The target is an Rrf2 family transcriptional regulator from Candidatus Sungbacteria, possibly a single domain of it.

Target sequence: MRHSKESKGMRRKIDYAIILVDRLKRAKELFVDVSVVAHESLLPYAFLEKVAQELKRKGLLESKRGAGGGYRLAKTHRKVSTGEIINLFYRPYEVCPLLRNKKGR

Starting nanobody, numbered sequentially along the chain: QVQLVESGGGLVQPRGSLRLSCAASGFTVKNSFMSWYRQAPGKEREMVSTINGDDDKSNYSDSVKGRFTISRDNAKNTVYLHMNSLKPEDTAVYYCNAGGLQNGPWGQGTQVTVSS

The two are predicted to dock like this:
Amino acid sequence: MRHSKESKGMRRKIDYAIILVDRLKRAKELFVDVSVVAHESLLPYAFLEKVAQELKRKGLLESKRGAGGGYRLAKTHRKVSTGEIINLFYRPYEVCPLLRNKKGR
Amino acid sequence: QVQLVESGGGLVQPRGSLRLSCAASGFTVKNSFMSWYRQAPGKEREMVSTINGDDDKSNYSDSVKGRFTISRDNAKNTVYLHMNSLKPEDTAVYYCNAGGLQNGPWGQGTQVTVSS
């Protein structure tokens, strides 16, 4: 209950991250401008851009500046699961366990 | 097993109204990002409305803004699309979607036909 109340902003961030990553999976190796994703999915551009930057900081996405730029999934994460995305936001303290785990499926 | 079942479509005159329903099973619509799409003949499926999981804020495509309203009823595990001031251009099969996942699941949809 307390968790669900105080995690409302986190849940939106996760929902938007899932939508963004789903769209980037379909683009394969191409970079996609966040404005395109925001328009297609009826998401607020500024918030989606913050989500993209956070996923880049976490190593899931990479970016390219200029014409034809935007974001794409990092090569090693093109098959990232929804569960793995959720874990990126709920496990800020336990970064290293993923190196040894089998849950990564 | 996640299922989404759309209903409430039909034939309606211009400027008429309809309410579409999306009954969900296998997950809870409460706190879920939910959306409505439509697909007109010969066109790509397009998102027309969304409702956030955390604050129930809604967004709409320009083509339906001011005419359509998305809502949820958590007790019935159901999402609605209230459509007013319908136009022939709104003729399409309407689908609901959970979580923004394009790969599904999708129901069979519900046909809305606005006579010209």

All structures and binding outcomes here are computed predictions, not measurements.

## Leu101 to Val

Does Leu101 to Val, in the binder's CDR3, tighten or loosen binding?

It is predicted to tighten it. Leucine rests against the target's Ile18, while valine also meets Ile19 and Asp22. The compact, branched side chain probably sits more snugly against this helix. Val101 is carried forward.

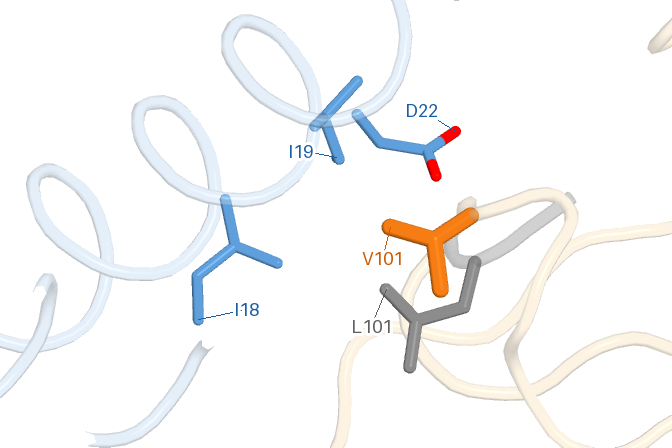
Leu101 to Val beside target Ile18, Ile19 and Asp22, with the old side chain gray, the new one orange and target residues blue. Throughout, dashed lines are the polar contacts of just the one model drawn; the text follows the consensus of the predictions, so the two can differ.

## Asn59 to Arg

Is the Asn59 to Arg variant, in CDR2, a stronger or weaker binder than the best design so far?

Stronger, by prediction. Asparagine only grazes the target's Leu42. Arginine lies against Leu42 and Pro44 and hydrogen-bonds to Tyr16, suggesting that a long stem with a broad polar tip suits this spot. Arg59 joins Val101.

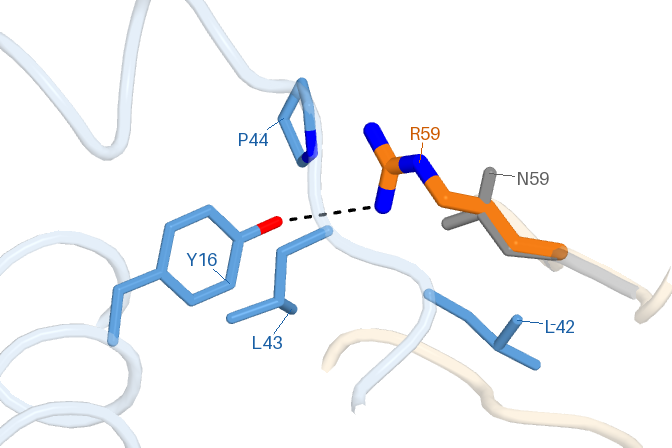
Asn59 to Arg, with target Tyr16, Leu42, Leu43 and Pro44.

## Asp54 to Thr

Does Asp54 to Thr, in CDR2, make the binder stickier?

No, it is predicted to be far less sticky. Aspartate forms a salt bridge with the target's Arg12, which neutral threonine cannot do. The variant has no reliable placement on the target, so that charge pair may anchor the interface. Asp54 stays.

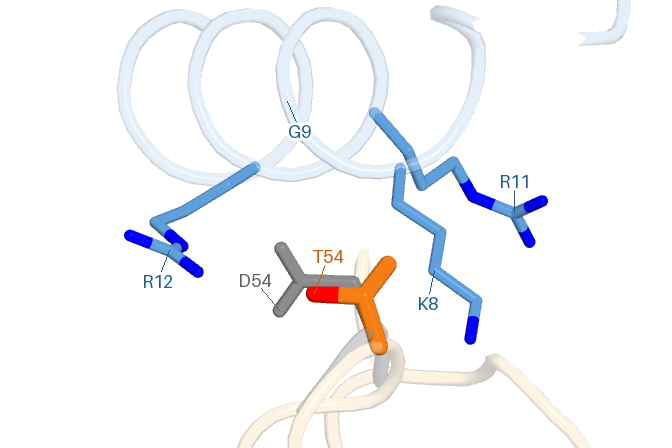
Asp54 to Thr, overlaid on the earlier pose, with target Lys8, Gly9, Arg11 and Arg12.

## Val101 to Tyr

Does Val101 to Tyr give a tighter or looser hold than the best design so far?

A much looser one is predicted. Valine nestles against the target's Ile18, Ile19 and Asp22, whereas tyrosine makes no lasting contact. Its ring is probably too bulky for a site that favors valine even over leucine. Val101 remains.

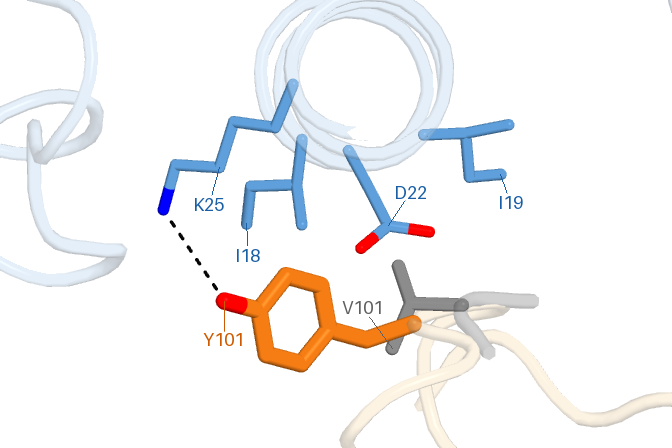
Val101 to Tyr, with target Ile18, Ile19, Asp22 and Lys25.

## Arg59 to Lys

Is the Arg59 to Lys variant stronger or weaker?

Far weaker, as modelled. Lysine still touches the target's Leu42 but loses Pro44 and the hydrogen bond to Tyr16, and the binder's Phe33 also parts from Tyr16. Positive charge alone seems insufficient without arginine's reach and flat tip. Arg59 is kept.

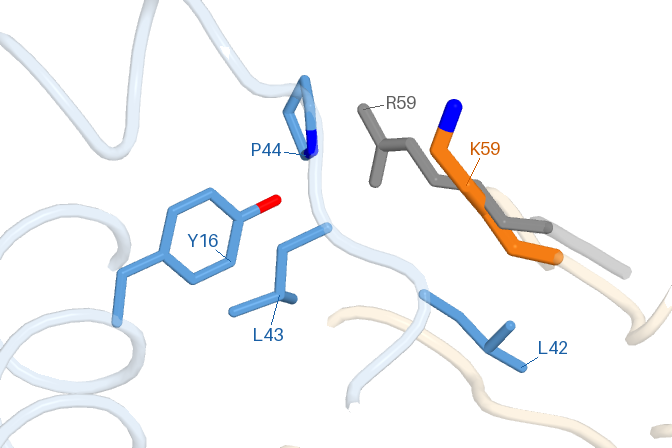
Arg59 to Lys, with target Tyr16, Leu42, Leu43 and Pro44.

## Gly99 to Ser

Would Gly99 to Ser, in CDR3, add stickiness?

No, the prediction is less sticky. Both residues merely brush the target's Ile19, so the contacts do not explain the drop. The loop may need glycine's backbone freedom. Gly99 stays.

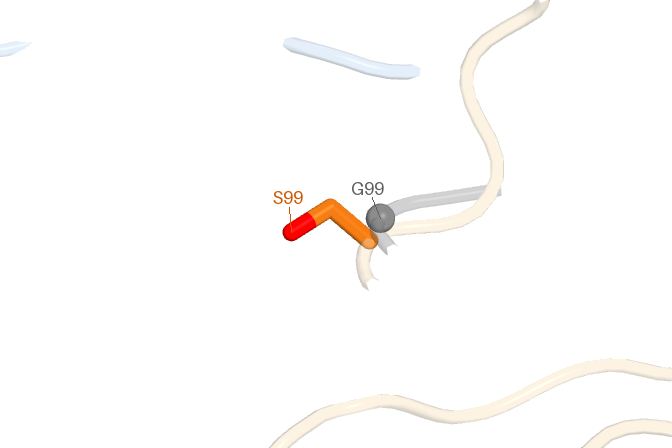
Gly99 to Ser, with no target residue near enough to draw.

## Gly100 to Gln

With Gly100 to Gln, also in CDR3, does the nanobody bind more tightly or more loosely?

Much more loosely, by prediction. Glycine lightly touches the target's Ile19; glutamine instead grazes Arg11 and Asp15, and the binder shifts. Its Val101 leaves target Ile18 and Asp22, and its Gln102 loses a backbone hydrogen bond to Asp22. The added side chain appears to dislodge its neighbors, and is not kept.

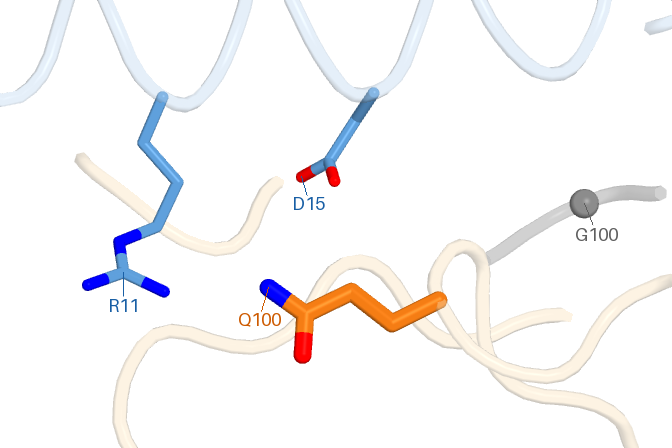
Gly100 to Gln, with the old binder overlaid on the new pose, near target Arg11 and Asp15.

## Gly100 to Tyr

Does Gly100 to Tyr make a stronger or weaker binder?

A far weaker one is expected. Tyrosine trades glycine's slight contact with target Ile19 for glancing ones with Arg11, Ile18, Thr82 and Ile86. The binder's Ser32 gains a hydrogen bond to target Arg11, but its Gln102 loses both Asp22 and Arg26. Scattered new contacts apparently cannot replace a well-seated loop, so glycine stays.

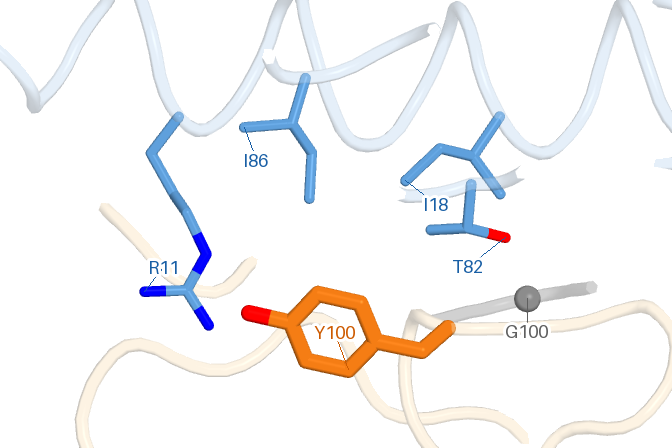
Gly100 to Tyr, with the old binder overlaid on the new pose, near target Arg11, Ile18, Thr82 and Ile86.

## Gly100 to Thr

Is the binder stickier with Gly100 to Thr?

No, it is modelled as far less sticky. Threonine skims the target's Thr82 in place of Ile19, while the binder's Val101 loses target Ile18 and its Gln102 loses Arg26. Even a small side chain disturbs CDR3, suggesting that the loop relies on glycine's size or flexibility. Gly100 is retained.

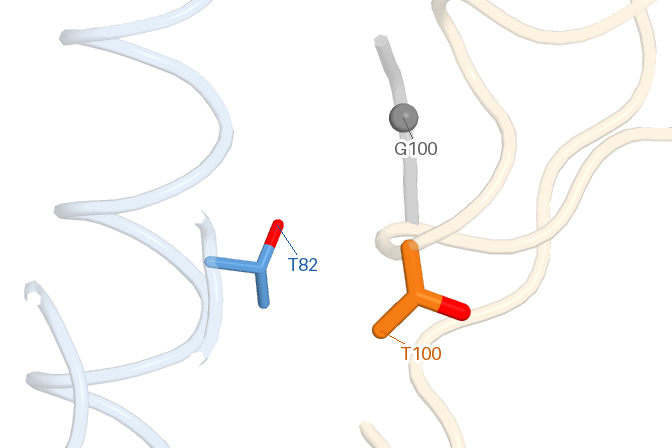
Gly100 to Thr, with the old binder overlaid on the new pose, near target Thr82.

## Ser32 to Gln

Does Ser32 to Gln, in CDR1, tighten or loosen the hold?

Neither; predicted binding is about the same. Serine scarcely reaches the target's Arg11, while the longer glutamine hydrogen-bonds to it. That bond may do little more than replace bonds to water. Ser32 stays.

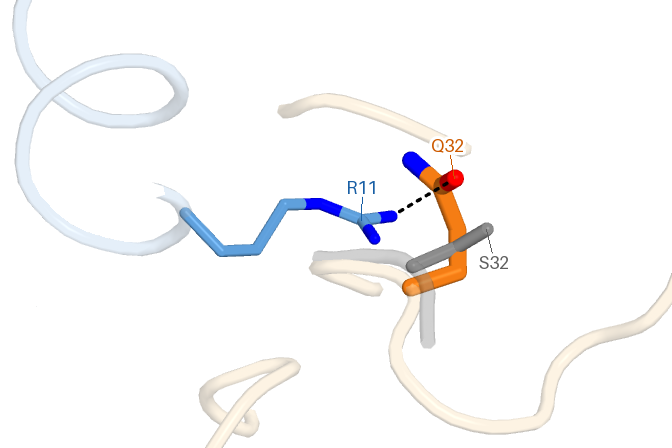
Ser32 to Gln beside target Arg11.

## Asn103 to Asp

Is the Asn103 to Asp variant, in CDR3, stronger or weaker than the best design so far?

Neither, it is computed to be about on par. Asparagine only brushes the target's Asp22, and aspartate puts a second negative charge close to it. Perhaps the position is peripheral enough to tolerate the repulsion. Asn103 remains.

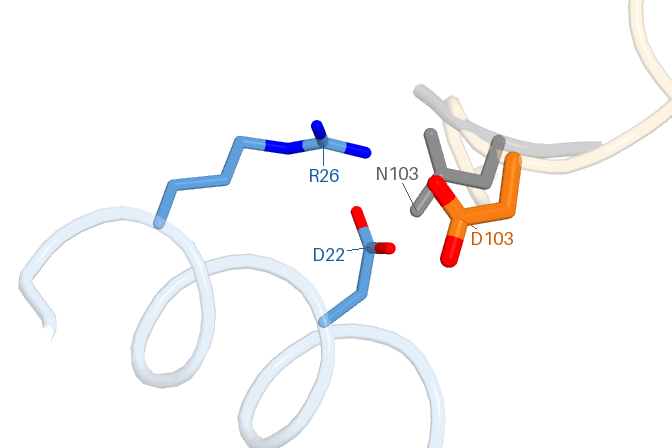
Asn103 to Asp, with target Asp22 and Arg26.

## Asp54 to Val

Does Asp54 to Val increase stickiness?

No, predicted stickiness falls sharply. Nonpolar valine gives up the salt bridge to the target's Arg12 and, as with threonine, no dependable binding arrangement emerges. Both substitutions point to the missing negative charge, though their shared branched shape may also matter. Asp54 is kept.

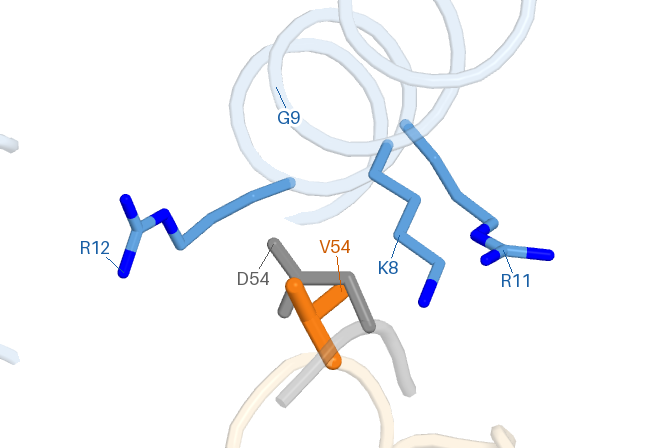
Asp54 to Val, with target Lys8, Gly9, Arg11 and Arg12.

## Arg59 to Tyr

Does the Arg59 to Tyr variant bind more tightly or more loosely?

Far more loosely, in the prediction. Arginine engages the target's Tyr16, Leu42 and Pro44; tyrosine holds no consistent contact, and the binder moves. A rigid ring probably cannot follow arginine's path across this surface. Arg59 stays.

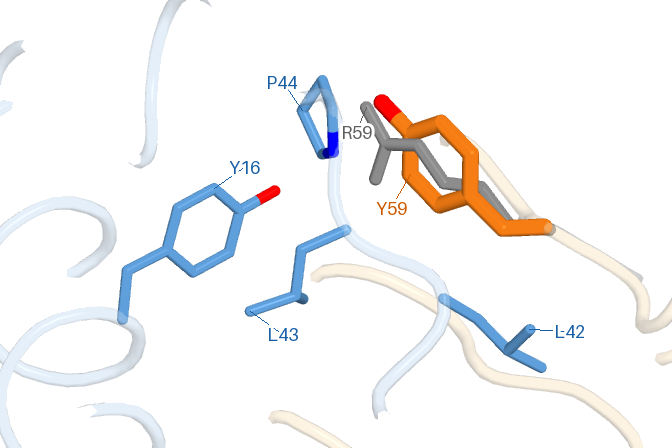
Arg59 to Tyr, with target Tyr16, Leu42, Leu43 and Pro44.

## Asn52 to Glu

Does Asn52 to Glu, in CDR2, strengthen or weaken binding?

It is predicted to strengthen it. Asparagine hydrogen-bonds to the target's Tyr16. Glutamate keeps that bond, presses against Tyr16 and Arg12, and adds a salt bridge to Arg12. These gains apparently outweigh the costs: the binder's Phe33 loses contact with Tyr16, and its Arg59 loses the hydrogen bond there and now lies near the like-charged Arg12. Glu52 is carried forward with Arg59 and Val101.

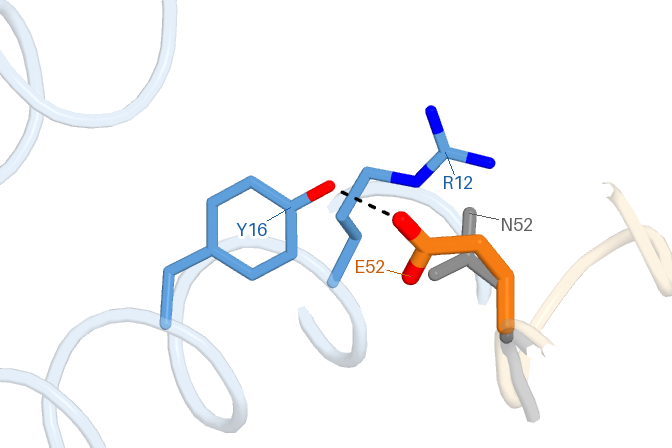
Asn52 to Glu, with target Arg12 and Tyr16.

## Thr50 to Lys

Does Thr50 to Lys, in CDR2, make the binder stickier than the best design so far?

No, it is modelled as about equally sticky. Lysine preserves threonine's contact with the target's Leu42 and adds a hydrogen bond to Tyr16, while the binder's Arg59 is no longer close to target Arg12. The contacts do not show why this brings no gain. Thr50 remains.

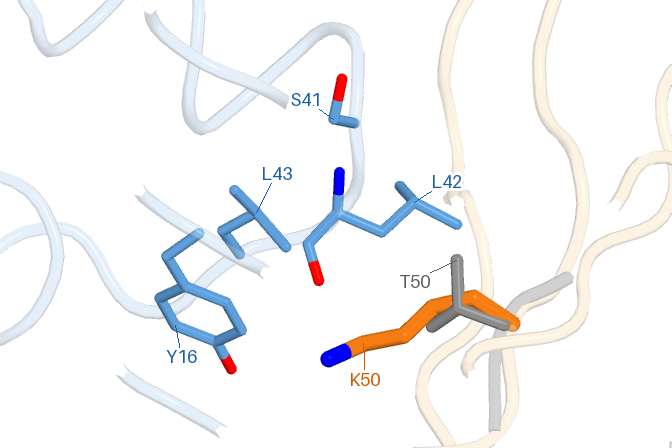
Thr50 to Lys, with target Tyr16, Ser41, Leu42 and Leu43.

## Asn31 to Lys

Is binding tighter or looser with Asn31 to Lys, in CDR1?

Neither; it is expected to be much the same. Asparagine grazes the target's Arg11, and lysine lies more fully against it. Any benefit may be offset by bringing two positive side chains together. Asn31 stays.

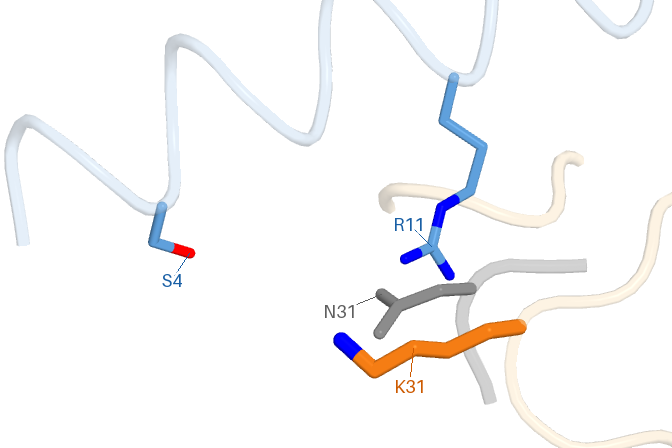
Asn31 to Lys, with target Ser4 and Arg11.

## The resulting design

Which design comes out best overall?

The one combining Leu101 to Val, Asn59 to Arg and Asn52 to Glu. It is predicted to bind far better than the starting nanobody, with a confidently modelled interface.

Final sequence: QVQLVESGGGLVQPRGSLRLSCAASGFTVKNSFMSWYRQAPGKEREMVSTIEGDDDKSRYSDSVKGRFTISRDNAKNTVYLHMNSLKPEDTAVYYCNAGGVQNGPWGQGTQVTVSS

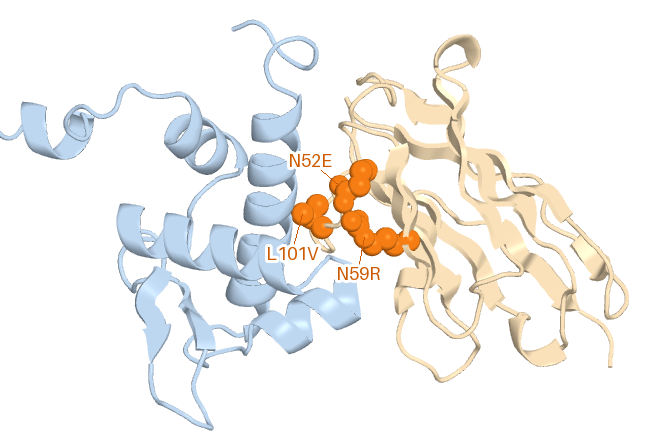
The final complex, with the target pale blue, the binder pale orange and the substituted side chains as orange spheres.

## What this target wants

What do the predictions favor in a binder?

They favor acidic side chains around the target's Arg12, supplied by the binder's Glu52, Asp54 and Asp55, with Glu52 also bonding to target Tyr16. At binder position 59 they favor arginine, lying across target Leu42 and Pro44. In CDR3 they favor glycines at 99 and 100 and a compact valine at 101, against target Ile18 and Asp22, while Gln102 holds Asp22 and Arg26.

The binder's Phe33 covers target Asp15, Ile19 and Leu43, and its framework Met47 covers Ser41 and Leu42. Like Asp55 and Gln102, these are never varied, so their ideal side chains are unknown.

The predictions argue against threonine or valine at 54, lysine or tyrosine at 59, added side chains at 99 or 100, and a bulky ring at 101. The substitutions tried at 31, 32, 50 and 103 make little difference, even when they add a hydrogen bond.